The target was a bacterial DUF503 domain-containing protein.

Target sequence: MPAHCGVMTIELRFPEAQTLKDKRQVLHSLLDRLAARFNLSVAETDGNDLHQRAAIALACVANSPEHCREVLDKALALVESEPRAMVLSVEKEVG

Starting nanobody, numbered sequentially along the chain: QVQLVESGGGLVQAGGSLRLSCAASGNIFDLNVMGWYRQTPGSQRELVATILRDYKTGAGNTNYVDSVKGRFTISGDNAKNTVYLQMSSLKPEDTAVYYCNLRQYDSSRSKRYDYWGQGTQVTVSS

The two are predicted to dock like this:
């Protein structure tokens, strides 16, 4: 069975963060929860110096494109349930 | 199509309680996030509470902004596709229009859908 890969990039805003420390606390908690809950590779990819913005990337491998989409959608739902972060954009690619 | 209808808003004195309801109708998927947002004039709409629902696993995780923790409780009745916000120990700062939101995910089409209610006014007098 061929392997399938899914990649998702999410741009985030942290409207109540007043310092980089405030943002990183929320961001790192979110990345940790994603990694603990799902079999995903997760990383911050942009916005390291911005106290209210970040971009994150998530990647998964599965034996069907449908399973990749399901895992990525569950991860997105987790991110969207976080009240201290706001999703600005989502780009998703499954191959 | 999904429609969201909020109810339960009104005028209450500080320290009082209100229960908001949001009834969802239409094609509701197994994986969704329902939430309550609030907005005052001149400000952006802010998230208050969410409930992540995954009918396949039975998950119902809730999250709150810090300013309402311990005072507000979000809950759901899956049989009625209804979400509630129980608000206690209300403060004048809680005065806002409260909006229900539903975000749901169709993995087969790689689509995310976002729906809003019309809003219900909550006014907390001192």
């Amino acid at each position: 069975m061929p392997a399938h890969c899914g990649v998702m990039t999410i741009e985030l805003r942290f409207p109540e963060a007043q310092t980089l420390k405030d943002k990183r606390q929320v961001l790192h908690s979110l990345l940790d929860r994603l990694a603990a809950r799902f079999n995903l590779s997760v990383a911050e990819t942009d916005g390291n110096d911005l106290h209210q913005r970040a971009a994150i990337a998530l990647a998964c491998v599965a034996n069907s494109p449908e399973h990749c989409r399901e895992v990525l959608d569950k991860a997105l739902a987790l991110v969207e349930s976080e009240p201290r972060a706001m999703v600005l954009s989502v780009e998703k690619e499954v191959g | 199509q999904v429609q969201l209808v909020e109810s339960g808003g009104g005028l209450v004195q500080a320290g009082g309680s209100l229960r908001l309801s949001c009834a969802a109708s239409g094609n509701i998927f197994d994986l969704n996030v329902m939430g309550w947002y609030r907005q005052t004039p001149g400000s952006q709409r802010e998230l208050v509470a969410t409930i992540l629902r995954d009918y396949k696993t039975g998950a119902g995780n809730t999250n709150y902004v810090d300013s309402v923790k311990g005072r507000f409780t979000i809950s759901g009745d899956n049989a009625k596709n209804t979400v509630y916000l129980q608000m206690s120990s209300l403060k004048p700062e809680d005065t806002a229009v409260y909006y229900c939101n539903l975000r749901q995910y169709d993995s087969s089409r790689s689509k995310r859908y976002d729906y809003w209610g019309q809003g219900t006014q909550v006014t907390v007098s001192s």

Everything said here about structures and binding came from computational prediction rather than measurement.

The first mutant carried p.Ser110Asn in CDR3, and its predicted effect was negative. The binder's Ser110 had only grazed Arg69, on a target helix, and Lys92, on a target strand. With asparagine, the complex could not be modelled with confidence, so there were no reliable new contacts to explain the result. The starting nanobody remained the best design so far.

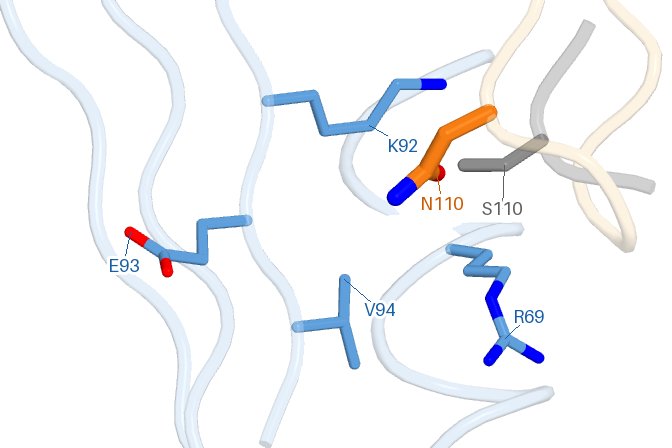
Close-up of p.Ser110Asn laid onto the earlier design's pose, with the old side chain in gray, the new one in orange and target residues Arg69, Lys92, Glu93 and Val94 in blue. In every panel, a dashed line is a polar contact in that particular model; the text counts only contacts that most of the models share.

Next came p.Met34Val in CDR1, with a large positive predicted effect. Neither methionine nor valine made steady contact with the target, so the contacts did not explain the gain. This position usually points into a nanobody's core, and a shorter, branched side chain may have changed how the loop sat, including the neighboring Val33, which lay against the target's Ala77 and Ser81. This mutant became the best design so far.

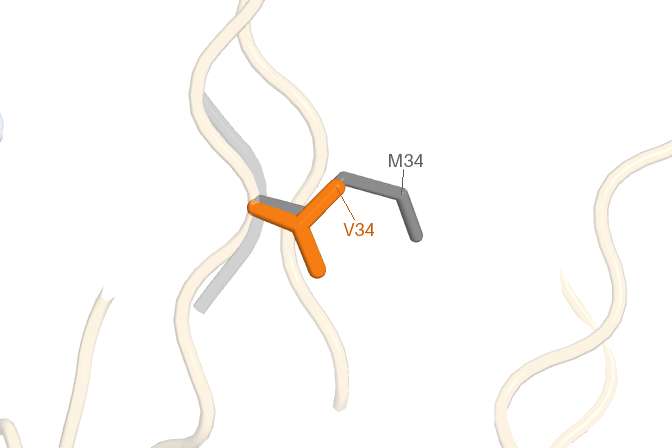
Close-up of p.Met34Val, with no target residue near enough to be drawn.

For p.Leu52Asp in CDR2, the predicted effect was strongly negative. Leu52 had rested against the target's Ala77 and Leu78, a nonpolar patch on the helix, and the aspartate mutant had no dependable binding pose. A carboxylate is costly to strip of water, and these two residues offered no charge in return. The loss of hydrophobic packing was a likely cause, and leucine was kept.

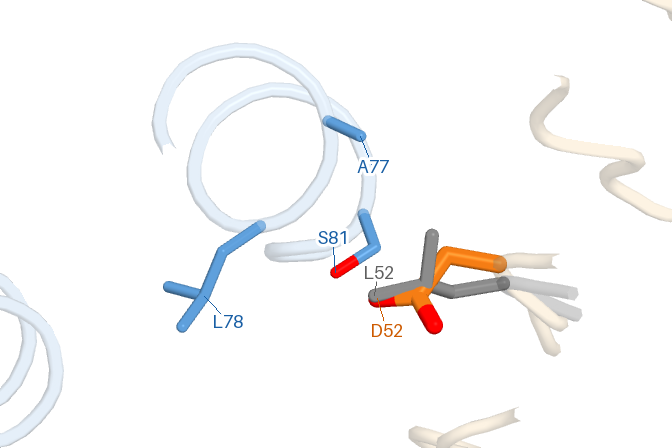
Close-up of p.Leu52Asp with target residues Ala77, Leu78 and Ser81.

The CDR3 mutation p.Arg103Tyr had a large negative effect in the prediction. Arg103 had lain against the target's Glu80 and formed a salt bridge with it, whereas the tyrosine mutant could not be placed confidently on the target. Tyrosine exchanged a flexible, positively charged chain for a rigid, neutral ring, and either its shape or its lack of charge may have been unsuitable beside the glutamate. The mutation was dropped.

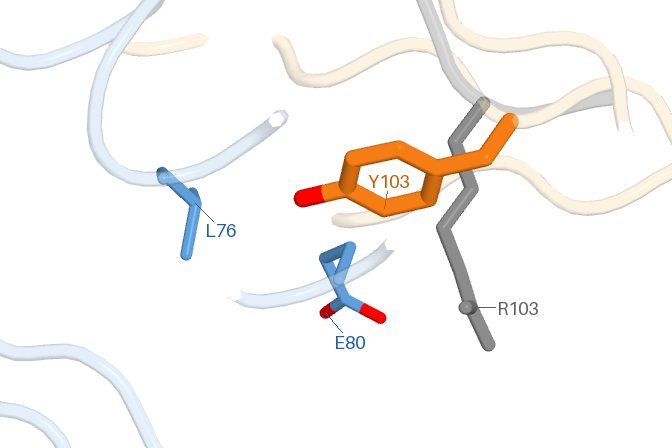
Close-up of p.Arg103Tyr with target residues Leu76 and Glu80.

With p.Leu31Phe in CDR1, the predicted effect was negative. Leu31 had fitted against the target's Asp73, Lys74 and Ala77, while phenylalanine kept Lys74 and Ala77 but lost Asp73. Elsewhere, the binder's Val33 came away from Ser81 and its Leu52 from Ala77. Framework residue Asn63 gave up its hydrogen bond to the backbone of target Ser81 and bonded to that serine's side chain and to target Arg33 instead. The ring seemed to fit the helix less well than leucine, which stayed in place.

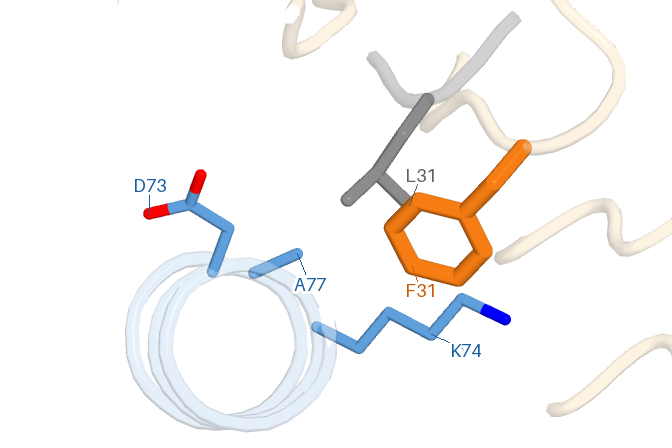
Close-up of p.Leu31Phe with target residues Asp73, Lys74 and Ala77.

Introducing p.Tyr105Glu in CDR3 gave a strongly negative predicted effect. Tyr105 had covered the target's Asp73, Leu76 and Ala77 and made a hydrogen bond to Glu80. No trustworthy pose emerged with glutamate. The mutation removed a broad packing surface and would have put a negative charge between two acidic target residues, both plausible reasons for the decline. It was not carried forward.

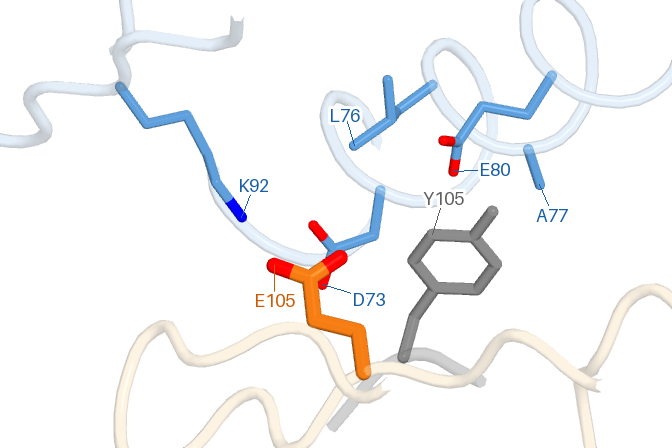
Close-up of p.Tyr105Glu laid onto the earlier design's pose, with target residues Asp73, Leu76, Ala77, Glu80 and Lys92.

At the same position, p.Tyr105His had a negative predicted effect. Histidine preserved the packing against Asp73 and Leu76 and the hydrogen bond to Glu80, but it lost Ala77. The binder's Val33 picked up a contact with Glu80. A smaller, more polar ring apparently did only part of tyrosine's job, supplying the hydrogen bond without covering as much of the nonpolar surface. Tyrosine was retained.

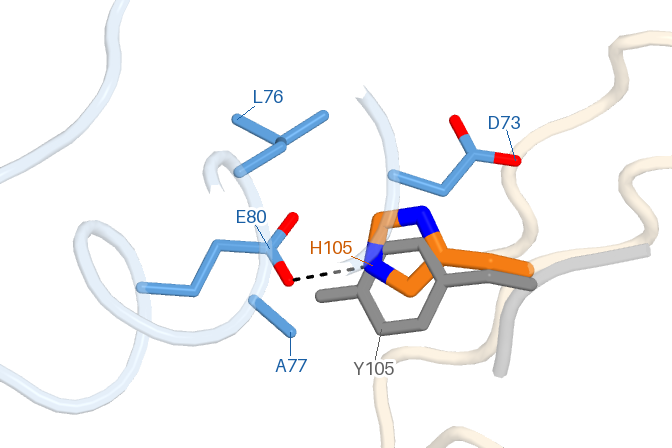
Close-up of p.Tyr105His with target residues Asp73, Leu76, Ala77 and Glu80.

The following mutant returned to CDR2 with p.Leu52Pro, and the predicted effect was sharply negative. In place of leucine's packing against the target's Ala77 and Leu78, there was no reliable model of the complex. Proline is nonpolar, but it has little reach and restricts the backbone. Together with the aspartate result, this suggested that the position needed a hydrophobic side chain long enough to meet the helix. The best design so far was unchanged.

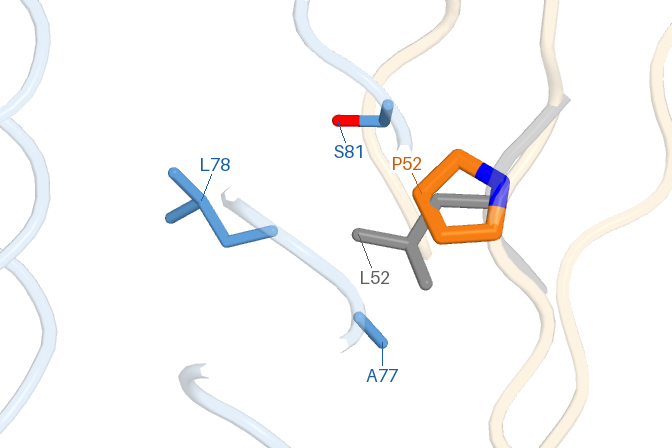
Close-up of p.Leu52Pro with target residues Ala77, Leu78 and Ser81.

Also in CDR2, p.Asp54Asn was essentially neutral in its predicted effect. Asp54 had formed a salt bridge with the target's Lys74 in the starting nanobody, but in the best design so far it only brushed that lysine, and asparagine did the same. So loose a contact probably gained little from the negative charge. Aspartate stayed.

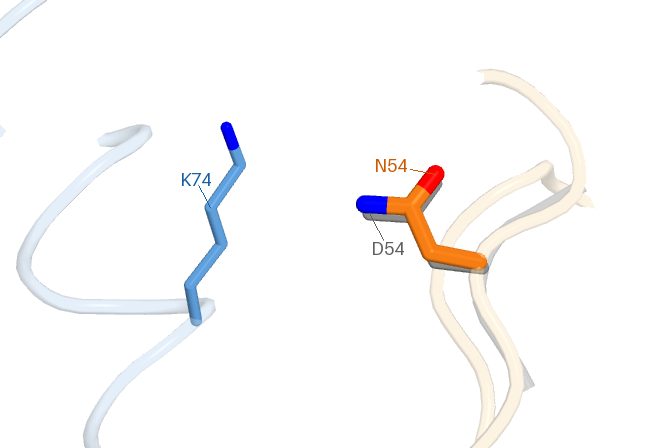
Close-up of p.Asp54Asn with target residue Lys74.

A large negative predicted effect followed from p.Ser110Gln in CDR3. Serine had been in marginal contact with the target's Arg69 and Lys92, and the glutamine mutant yielded no confident arrangement of the two proteins. The longer, more flexible side chain may have fitted poorly there, although the contacts could not establish a cause. The mutation was discarded.

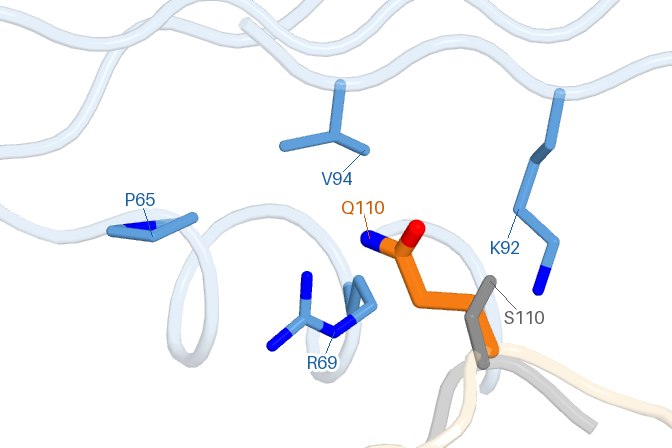
Close-up of p.Ser110Gln laid onto the earlier design's pose, with target residues Pro65, Arg69, Lys92 and Val94.

The mutation p.Ser110Asn was then made again, now in the design containing Val34, and its predicted effect was positive. Where serine had scarcely reached either residue, asparagine packed against the target's Arg69 and formed a hydrogen bond with Lys92. An amide can accept a hydrogen bond from lysine, and asparagine, one carbon shorter than glutamine, may have had a suitable reach in this pose. The same mutation had been unfavorable with Met34, so its benefit appeared to depend on the rest of the binder. This mutant, with Val34 and Asn110, became the best design so far.

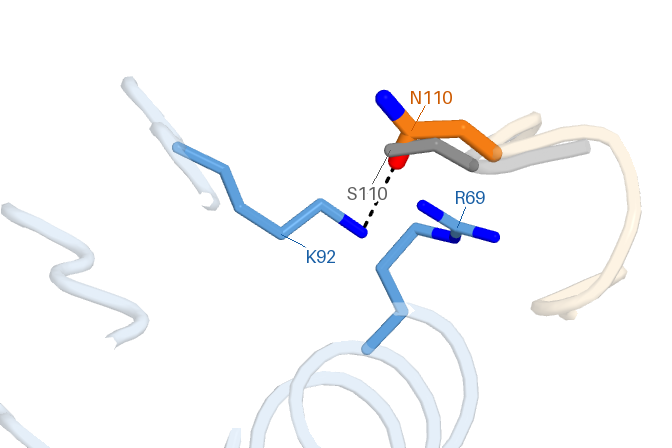
Close-up of p.Ser110Asn with target residues Arg69 and Lys92.

The predicted effect of p.Tyr105Met in CDR3 was strongly negative. Methionine held on to the target's Asp73 but lost Leu76, Ala77 and the hydrogen bond to Glu80. Nearby, the binder's Ser107 lost its packing against Arg69 and Glu70 and its backbone hydrogen bond to Arg69. New contacts did not compensate: Val33 met Glu80, Asn63 formed a hydrogen bond with Ser81, and Asn110 formed one with the backbone of Lys92. Of the replacements for tyrosine, histidine had cost least, suggesting that a ring able to donate a hydrogen bond suited this site. Tyr105 was kept.

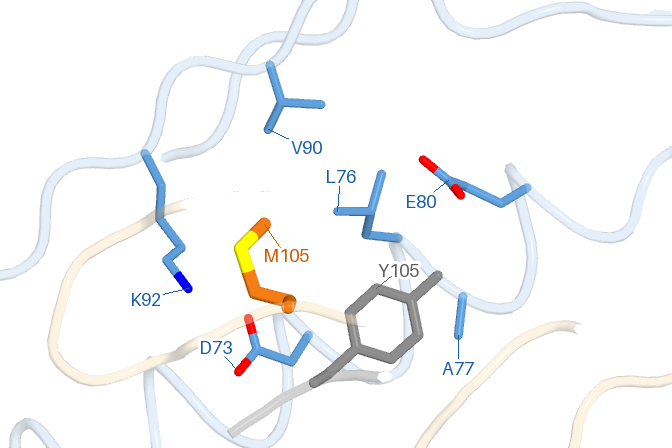
Close-up of p.Tyr105Met with target residues Asp73, Leu76, Ala77, Glu80, Val90 and Lys92.

One residue along, p.Asp106Gly produced a large negative predicted effect. Both aspartate and glycine made only glancing contact with the target's Asp73. However, the binder shifted on the target, and Ser107 again lost its packing against Arg69 and Glu70 and its backbone hydrogen bond to Arg69. Glycine gives the backbone more freedom, so Asp106 may have mattered by holding the loop in shape for its neighbors. Aspartate was retained.

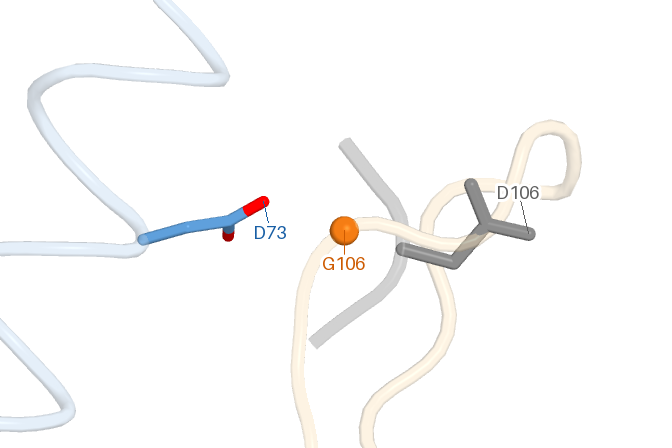
Close-up of p.Asp106Gly with target residue Asp73.

For p.Ser108Gly, further along CDR3, the predicted effect was negligible. Serine had lightly touched the target's Glu66 and Arg69, and glycine lightly touched Arg69 alone. The side chain seemed to contribute little, and the loop appeared to tolerate glycine here better than at position 106. With no clear gain, serine stayed.

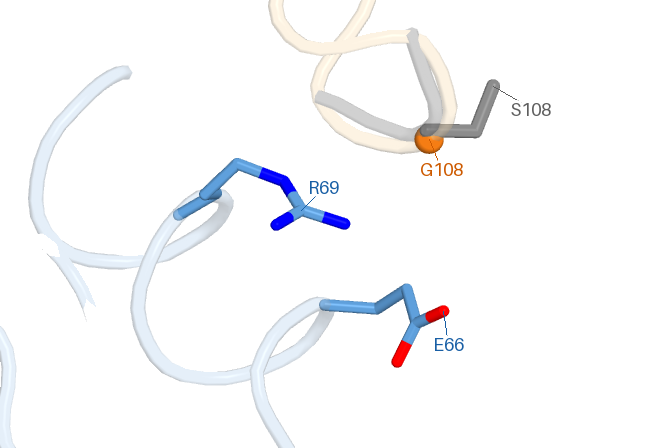
Close-up of p.Ser108Gly with target residues Glu66 and Arg69.

The CDR3 mutation p.Arg103Lys had a positive predicted effect. Lysine still packed against the target's Glu80, but arginine's salt bridge was gone, so the contacts alone did not account for the improvement. Unlike tyrosine, lysine preserved a flexible chain and a positive charge near the glutamate. Its slimmer end may also have fitted more easily at a site shared with the binder's Tyr105 and Arg112. Lys103 joined Val34 and Asn110 in the best design so far.

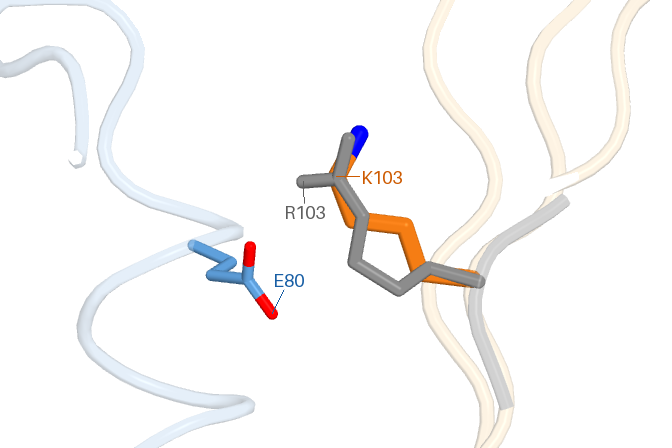
Close-up of p.Arg103Lys with target residue Glu80.

On this background, p.Leu31Phe was repeated in CDR1, with a negative predicted effect. As before, phenylalanine lay against the target's Lys74 and Ala77 and lost Asp73. This time no other contacts changed, which pointed to the local fit of the ring as the likely problem. Leucine was kept.

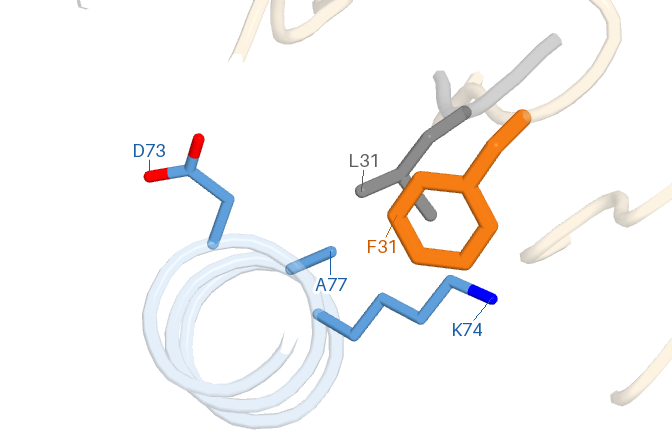
Close-up of p.Leu31Phe with target residues Asp73, Lys74 and Ala77.

When p.Leu31Ile was tried, the predicted effect was negative. Isoleucine retained the contact with the target's Lys74 but lost both Asp73 and Ala77. It matches leucine in size and is similarly hydrophobic, but it branches closer to the backbone. With phenylalanine also losing contact, shape seemed to matter here beyond hydrophobicity alone. The mutation was not adopted.

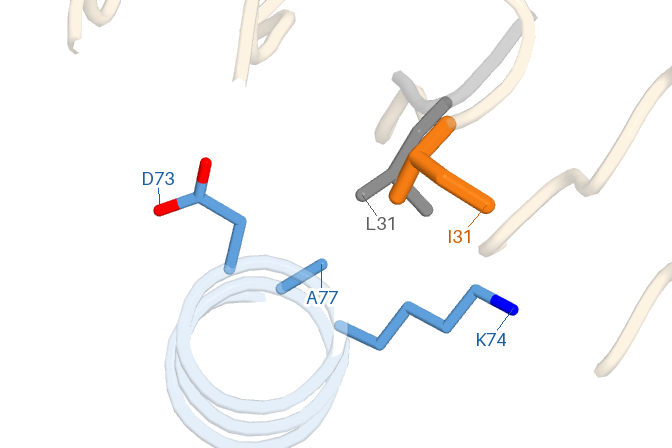
Close-up of p.Leu31Ile with target residues Asp73, Lys74 and Ala77.

Another CDR1 mutant, p.Val33Thr, showed a negative predicted effect. Valine had sat snugly against the target's Ala77 and Ser81, whereas threonine only skimmed them. The two side chains are close in shape, but threonine has a hydroxyl in place of a methyl group. That hydroxyl gained no hydrogen bond to the target, so it probably sacrificed nonpolar packing without a return. Valine remained.

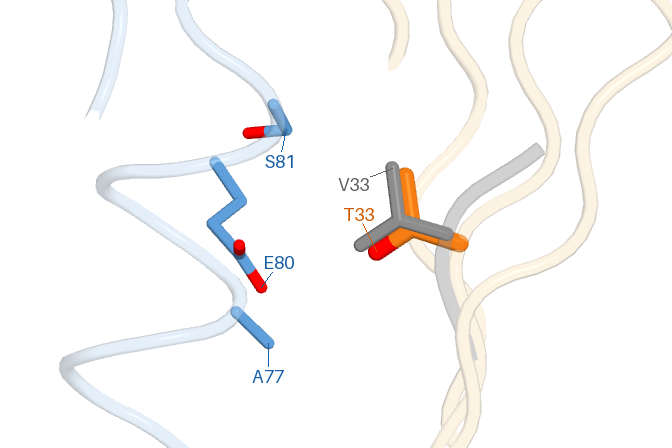
Close-up of p.Val33Thr with target residues Ala77, Glu80 and Ser81.

The best design overall combined p.Met34Val, p.Arg103Lys and p.Ser110Asn. It was predicted to be far better than the starting nanobody, and its interface was modelled with confidence.

Final sequence: QVQLVESGGGLVQAGGSLRLSCAASGNIFDLNVVGWYRQTPGSQRELVATILRDYKTGAGNTNYVDSVKGRFTISGDNAKNTVYLQMSSLKPEDTAVYYCNLKQYDSSRNKRYDYWGQGTQVTVSS

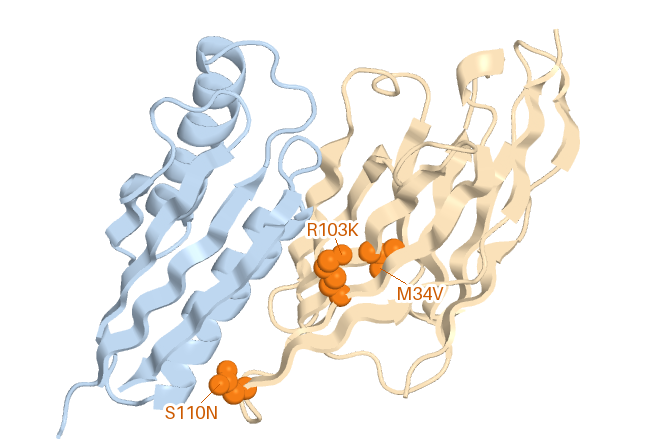
The whole final complex, with the target in pale blue, the binder in pale orange and the side chains that differ from the start as orange spheres.

The predictions favored a binder that covered the target's helical surface from Arg69 to Ser81. Around target Ala77, they favored well-fitted nonpolar side chains: the binder's Leu31, Val33 and Leu52. Binder Tyr105 supplied a ring over Asp73, Leu76 and Ala77 and a hydrogen bond to Glu80. Positive residues appeared to suit that glutamate, with lysine preferred at binder position 103 and Arg112 providing a salt bridge.

Toward target Arg69, the favored residues were small and polar. Binder Ser107 made hydrogen bonds to Arg69 and Asp73, apparently supported by Asp106, and Asn110 reached target Lys92, although its benefit was seen only with the noncontacting Val34 in place. At the other end, binder Thr50 and Asn63 bonded to the backbone of Ser81, while Leu47, Asn63 and Val65 lay against target Pro83. These last contacts were not tested by mutation.

The predictions disfavored added polarity or altered shape in the nonpolar patch, glutamate, histidine or methionine in place of Tyr105, tyrosine at position 103, glycine at 106 and glutamine at 110. Binder positions 54 and 108 each tolerated the change tried, and neither appeared to carry the interface.